# Side-chain replacements in a minibinder against a DUF4440 domain-containing protein

The target was a DUF4440 domain-containing protein from Pseudomonadota.

Target sequence: MTTRRHALLAAATLPAAASAASEPGWPSADEIARRVEEARAAETAFAAAFAARDVAGFRRMLAPDTIWMGKAPLHGPDAVMTAWNGLLTSPKPPFSWSPDLVLVLPSGDLARTTGPVLDPDGKVTARFQSVWRRKPAGGWEIVFDFGTEVCR

Starting binder sequence: MREKKLTSDELLEVVKKALKDIDAVGMSLSPFMVDMFLKGFFDDDEYEYVSGFVEELEEIGEESYSLEEAKELADDWMARNPGEWENR

Predicted starting complex, target first:
Amino acid sequence: MTTRRHALLAAATLPAAASAASEPGWPSADEIARRVEEARAAETAFAAAFAARDVAGFRRMLAPDTIWMGKAPLHGPDAVMTAWNGLLTSPKPPFSWSPDLVLVLPSGDLARTTGPVLDPDGKVTARFQSVWRRKPAGGWEIVFDFGTEVCR
Amino acid sequence: MREKKLTSDELLEVVKKALKDIDAVGMSLSPFMVDMFLKGFFDDDEYEYVSGFVEELEEIGEESYSLEEAKELADDWMARNPGEWENR
């Protein structure tokens, strides 16, 4: 009984702990975990669009302000699609990939995905790195992409 | 899958397209990367033949090639080997 009264008085004086728990715009840990799985699914669907030769599906995943690393930076979806047209329209995909690490910022608005890139024989040849931005209505779009060739 | 057999000139144009695409996406024109893209751009019978170009690049021994250099090497390689495809 007495402890509850003192706790109520102490609760009236704990805005720092409440302010940490009430940070505006930051999701709960459970929501971050859900967003991790959404971003993993987005990357997986992106890889599936490439494998399926689905040019329109591939393009729809690109943010309007996306920057990809080609020989020089590729600015915007048109530049990306021009550089990648051959890879998207070849008879077979020359490589495949899947995410093995997905991280979402505590703010819940950016994701980083990485994973192996495989040749047609299933040999690891590179690792991809992608950064995704969460759209206001939900869902993810790619804002940065690049790969790192694996040494032999 | 192709509906009919490509000519050797047509195979060469697909090889050059693959080289251009590797360069455009910022990947090295190494024998390894060329080999990987050729596996995607050709069916198994075509790849068996065009893999001879990868062997040429490996024999020359450069770690990577410029796009212009690789295209010239592909032209020279095909000029030496057209009967090996056309007689299959």

No binding measurements enter this account; every structure and every outcome was predicted by computation.

## 1. V25N

The starting design served as the first template. Its V25, in helix 1, lay against the helical target residues W84 and L87, and was replaced with asparagine. The mutant's affinity was estimated to be higher, and it became the template.

N25 traded those nonpolar contacts for a hydrogen bond to target W84, which may have suited this setting. Elsewhere, binder F37 lost contact with target P94, and F42 its backbone hydrogen bond to target K92, so the contacts did not fully explain the gain.

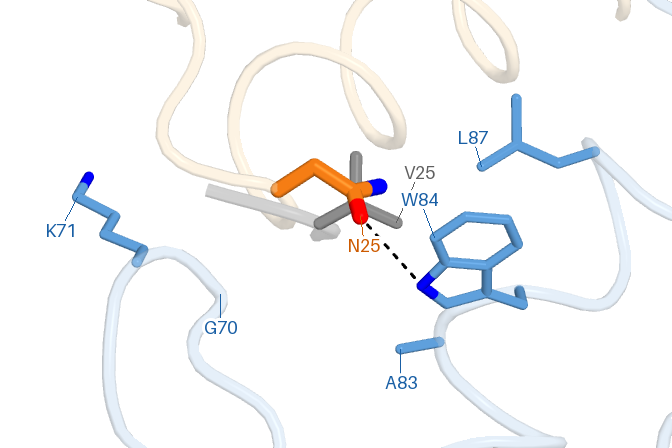
V25N beside target K71, A83, W84 and L87, with the old side chain gray, the new one orange and target residues blue. Only one of the repeated predictions is pictured each time, with dashes for its possible hydrogen bonds; a bond that most other predictions lack is treated as absent in the text.

## 2. F32Q and F41L

Both replacements fell in binder helix 2, where F32 touched target D119, K123, T125 and R152, and F41 covered target G86, L87 and S90. The predicted outcome for engagement of the target was a heavy loss, and the template was kept.

The mutant could not be placed reliably. Removing both aromatic rings probably cost packing surface, but this pair could not apportion the damage.

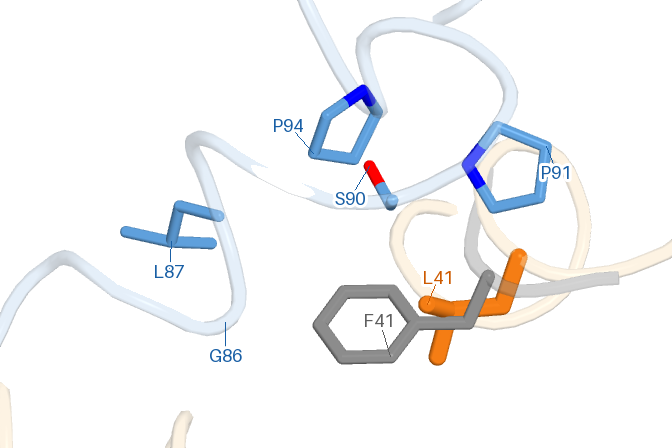
F41L with target G86, L87, S90, P91 and P94.

## 3. M36Y

Binder M36, in helix 2, rested against target F95, D119 and T125, and was changed to tyrosine. In terms of predicted binding, this was a long step backward from the template.

No dependable binding mode emerged. Methionine can bend to fit among its neighbours, whereas a rigid, wider ring may have found no room.

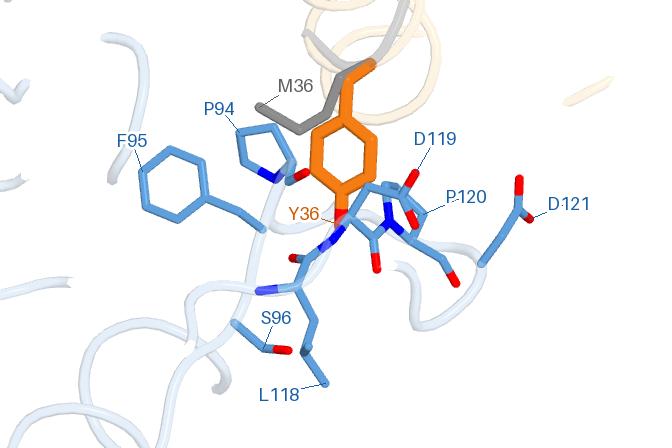
M36Y, overlaid on the template's pose, with target P94, F95, D119 and P120.

## 4. D44Y

D44, in binder helix 3, formed a salt bridge with target K92 and was replaced with tyrosine. The mutant's affinity was estimated to be far below the template's.

Its position on the target was uncertain. Tyrosine offers the lysine no negative charge, so loss of the ion pair was the likeliest cause, although the added bulk may have contributed.

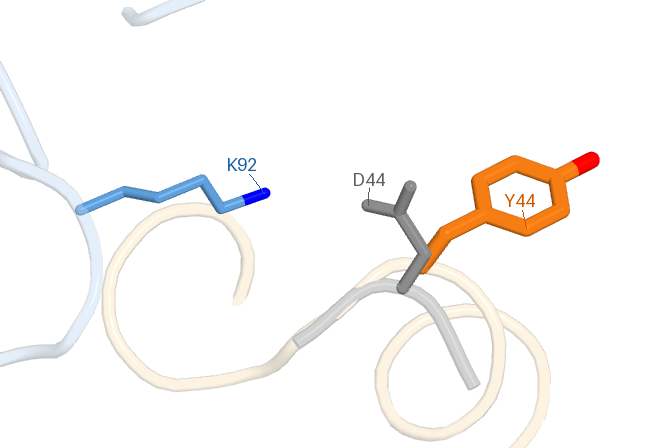
D44Y with target K92.

## 5. D21S

Binder D21, in helix 1, only grazed target A83, G86 and L87 before its replacement with serine. The computed outcome for engagement of the target was an improvement, and this mutant, carrying S21 and N25, became the template.

S21 just brushed target G86 and L87. Binder F37 regained target P94 and F42 recovered its backbone hydrogen bond to target K92, while F32 lost target D119. Perhaps a small neutral residue sat more comfortably than a carboxylate beside this uncharged stretch of helix, letting the binder settle.

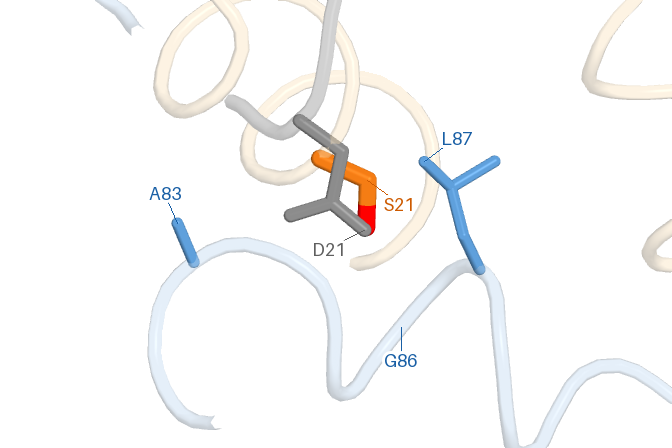
D21S with target A83, G86 and L87.

## 6. M36F and G40A

In the template's helix 2, M36 touched target D119, and G40 made a backbone-to-backbone hydrogen bond with target K92. In terms of modelled binding, replacing them with phenylalanine and alanine was a major setback.

No trustworthy complex was obtained. A ring at position 36 echoed M36Y, and a methyl group at position 40 could have crowded the close backbone approach. Either might have been enough.

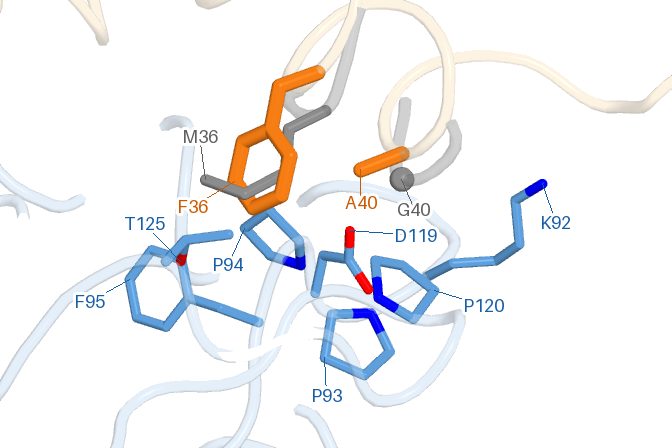
M36F and G40A with target K92, P94, F95, D119 and P120.

## 7. F41L and D44N

Binder F41 now lay across target G86, S90 and P94, while D44 paired with target K92. With leucine and asparagine in their places, affinity was estimated to be much lower than the template's.

The binder found no well-defined orientation. Asparagine keeps roughly the shape of aspartate without its charge, which fitted a need for the salt bridge, but the accompanying loss of the F41 ring prevented a clean test.

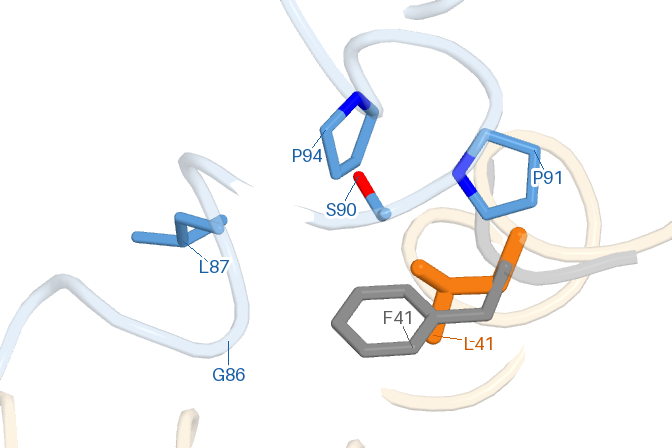
F41L, overlaid on the template's pose, with target G86, L87, S90 and P94.

## 8. F41E

Here binder F41 alone was replaced, exchanging the ring over target G86, S90 and P94 for glutamate. The predicted outcome for engagement was a severe loss against the template.

E41 retained only target S90, and the salt bridge from binder D44 to target K92 disappeared. The ring apparently spanned the target's helix and the following loop, a surface that a narrow, charged side chain covered poorly.

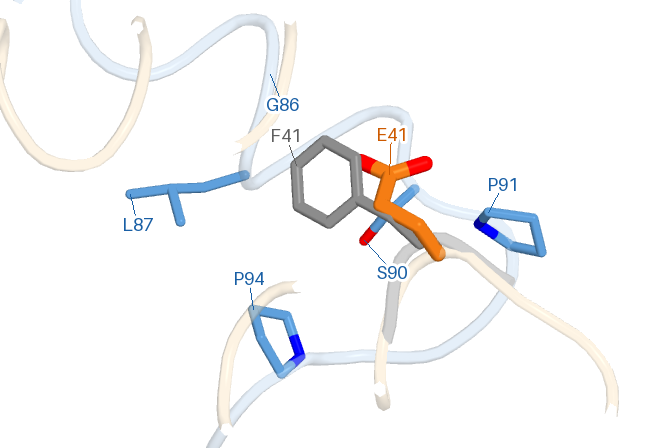
F41E with target G86, L87, S90 and P94.

## 9. F37S

F37, in binder helix 2, nestled against target L87, P94 and F95, and was changed to serine. In terms of predicted binding, the mutant fell far behind the template.

Its placement was unreliable. Those target residues form a hydrophobic patch, and a small hydroxyl-bearing side chain would presumably leave it unfilled.

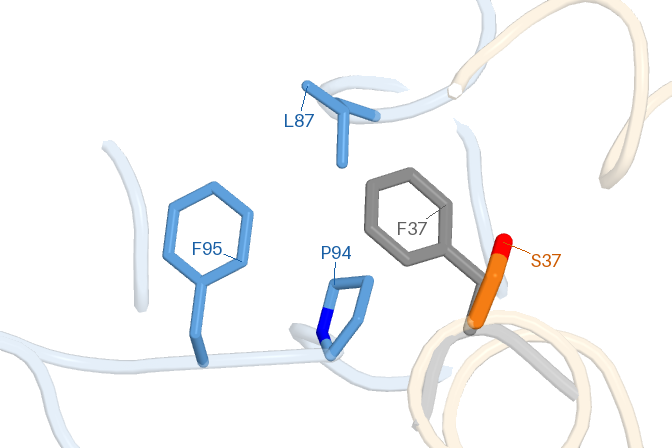
F37S, overlaid on the template's pose, with target L87, P94 and F95.

## 10. N25V and E72D

Binder N25 leaned on target W84 and hydrogen-bonded to it and to the backbone of target A83. It was returned to valine, while E72, in helix 4 and without lasting target contact, became aspartate. Affinity was estimated to be higher than the template's, and both replacements were carried forward alongside S21.

V25 again lay against target W84 and L87, and D72 made no persistent contact. Since the opposite exchange had been favored earlier, the preference at position 25 may have depended on nearby residue 21, or D72 may have helped indirectly. The two replacements were not separated.

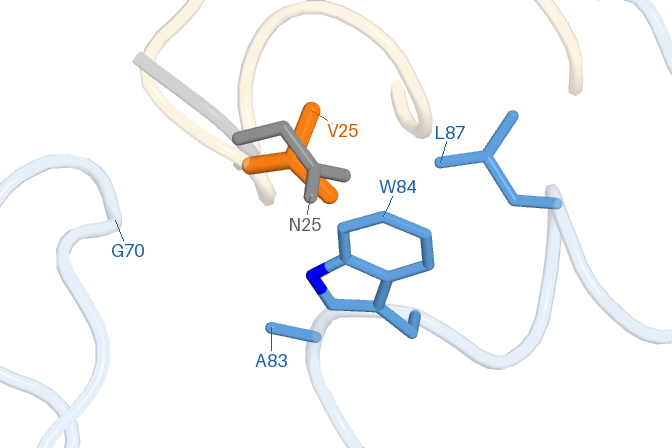
N25V with target G70, A83, W84 and L87.

## 11. M33I

Binder M33, in helix 2, touched target V150 and was replaced with isoleucine. The computed outcome for engagement was essentially no change, and the template kept its methionine.

I33 made the same contact. A medium-sized nonpolar side chain seemed sufficient here, whether branched or not.

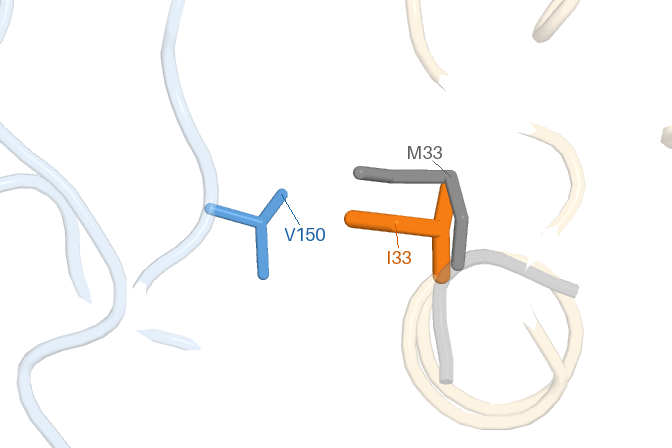
M33I with target V150.

## 12. S28E and G40V

S28, in a binder loop, just reached target R152, while G40 held its backbone hydrogen bond to target K92. In terms of predicted binding, glutamate and valine at these positions were a large step back from the template.

E28 found no steady partner. V40 kept the hydrogen bond and pressed against target K92, P93, P94 and P120. Binder M36 gained target P120, but both M36 and F37 lost target F95, and K17 lost a hydrogen bond to target T89. Valine may have wedged the surfaces apart, though a contribution from E28 could not be excluded.

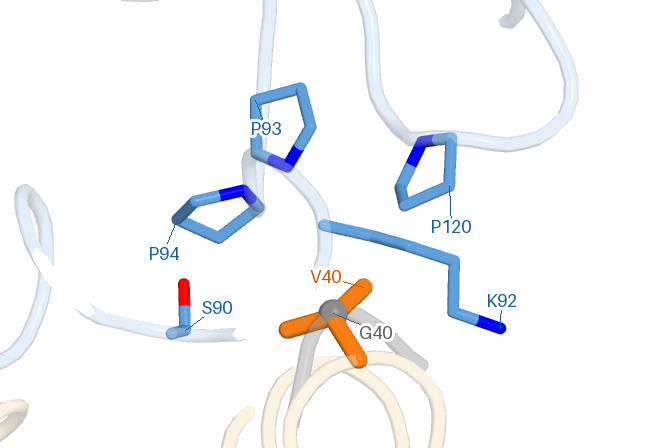
G40V with target K92, P93, P94 and P120.

## 13. F41L

Leucine was now introduced by itself at binder F41, whose ring contacted target G86, S90 and P94. The mutant's affinity was estimated to be far lower than the template's.

Like glutamate, L41 reached only target S90, and the bridge from binder D44 to target K92 broke, although binder M36 picked up target T125. Hydrophobicity alone therefore seemed insufficient, pointing to the breadth of the ring. This replacement could by itself have accounted for the losses in mutants 2 and 7.

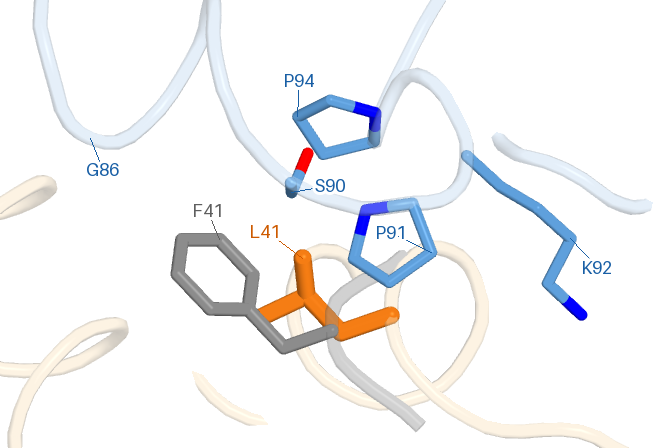
F41L with target G86, S90, K92 and P94.

## 14. D23P

D23, in binder helix 1, lay against target K71 and formed a salt bridge with it. The predicted outcome of proline here was a steep loss of engagement relative to the template.

No convincing arrangement of the complex was found. Proline removes both the charge and the backbone NH, so a lost ion pair, a distorted helix or both could have been responsible.

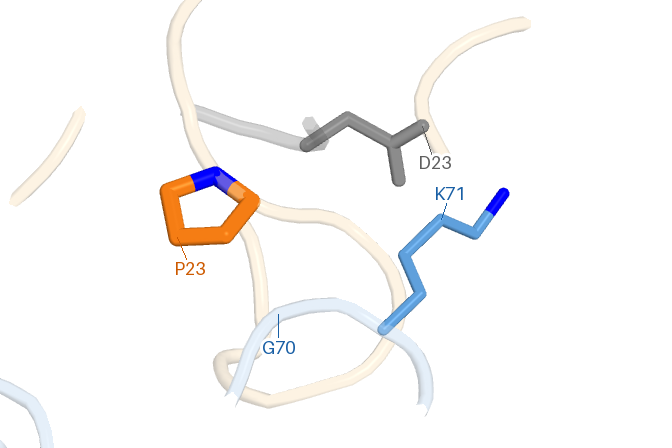
D23P, overlaid on the template's pose, with target G70 and K71.

## 15. G40L and D44Y

Both binder residues engaged target K92, G40 through the backbone and D44 through its charge. In terms of modelled binding, leucine and tyrosine in their places were much worse than the template.

The docking was again uncertain. D44Y had been very damaging alone, so this mutant said little about leucine itself.

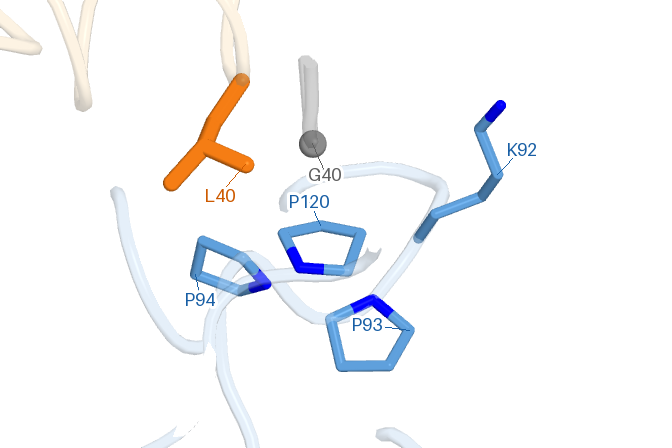
G40L with target K92, P93, P94 and P120.

## 16. G40Q

Binder G40, hydrogen-bonded to the backbone of target K92, was replaced on its own with glutamine. Affinity was estimated to be far beneath the template's.

Q40 contacted target K92, P93, P94 and P120, but the backbone hydrogen bond was gone. Binder M36 lost target F95, and K39 lost both target P120 and its salt bridge to target D121. Every mutant with a side chain here had fared badly, suggesting that glycine allowed helix 2 to approach the target loops closely.

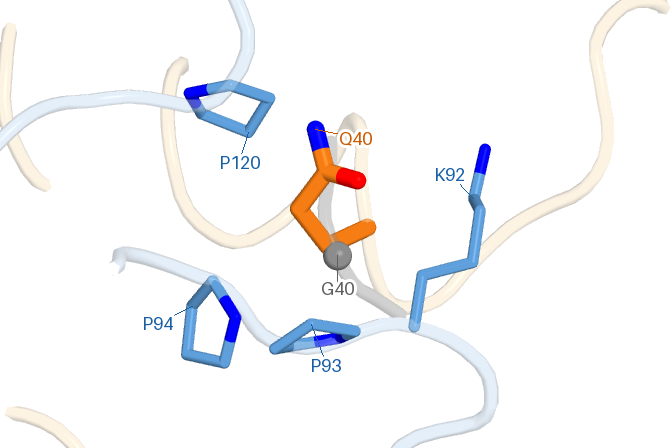
G40Q with target K92, P93, P94 and P120.

## The final design

The best design was mutant 10, which differed from the start only by D21S and E72D. It was predicted to bind far better than the starting design, with a confidently modelled interface.

Final binder sequence: MREKKLTSDELLEVVKKALKSIDAVGMSLSPFMVDMFLKGFFDDDEYEYVSGFVEELEEIGEESYSLEEAKDLADDWMARNPGEWENR

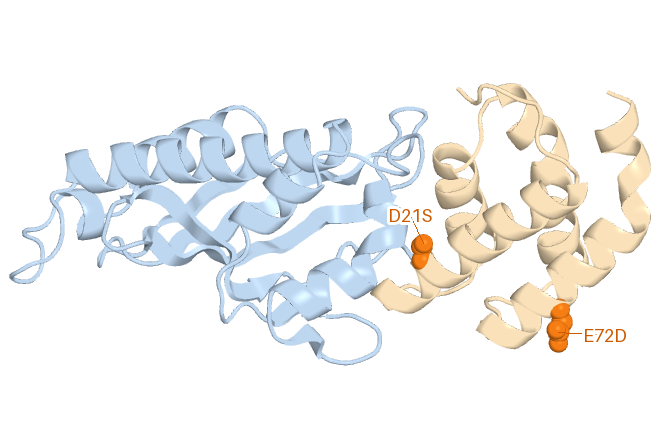
The whole final complex, with the target pale blue, the binder pale orange and side chains that differ from the start as orange spheres.

## What this target wants from a binder

The predictions favored an interface centred on binder helix 2: phenylalanine at 37 against target L87, P94 and F95, another at 41 across target G86, S90 and P94, and flexible methionine at 36 beside target F95 and D119. They favored glycine at 40, whose backbone joined those of K39 and F42 in hydrogen bonding to target K92.

Around this core, the models favored aspartate at 44 for target K92 and at 23 for target K71. Binder K39 also paired with target D121, and K17 hydrogen-bonded to target T89, though neither was varied. Serine was preferred to aspartate at 21, methionine and isoleucine served about equally at 33, and the choice between valine and asparagine at 25 remained unsettled.

The predictions argued against smaller or charged replacements for the rings at 37 and 41, an aromatic at 36, added bulk at 40, loss of the charge at 44 and proline at 23. Extra contacts were no help when they came at the expense of the existing fit.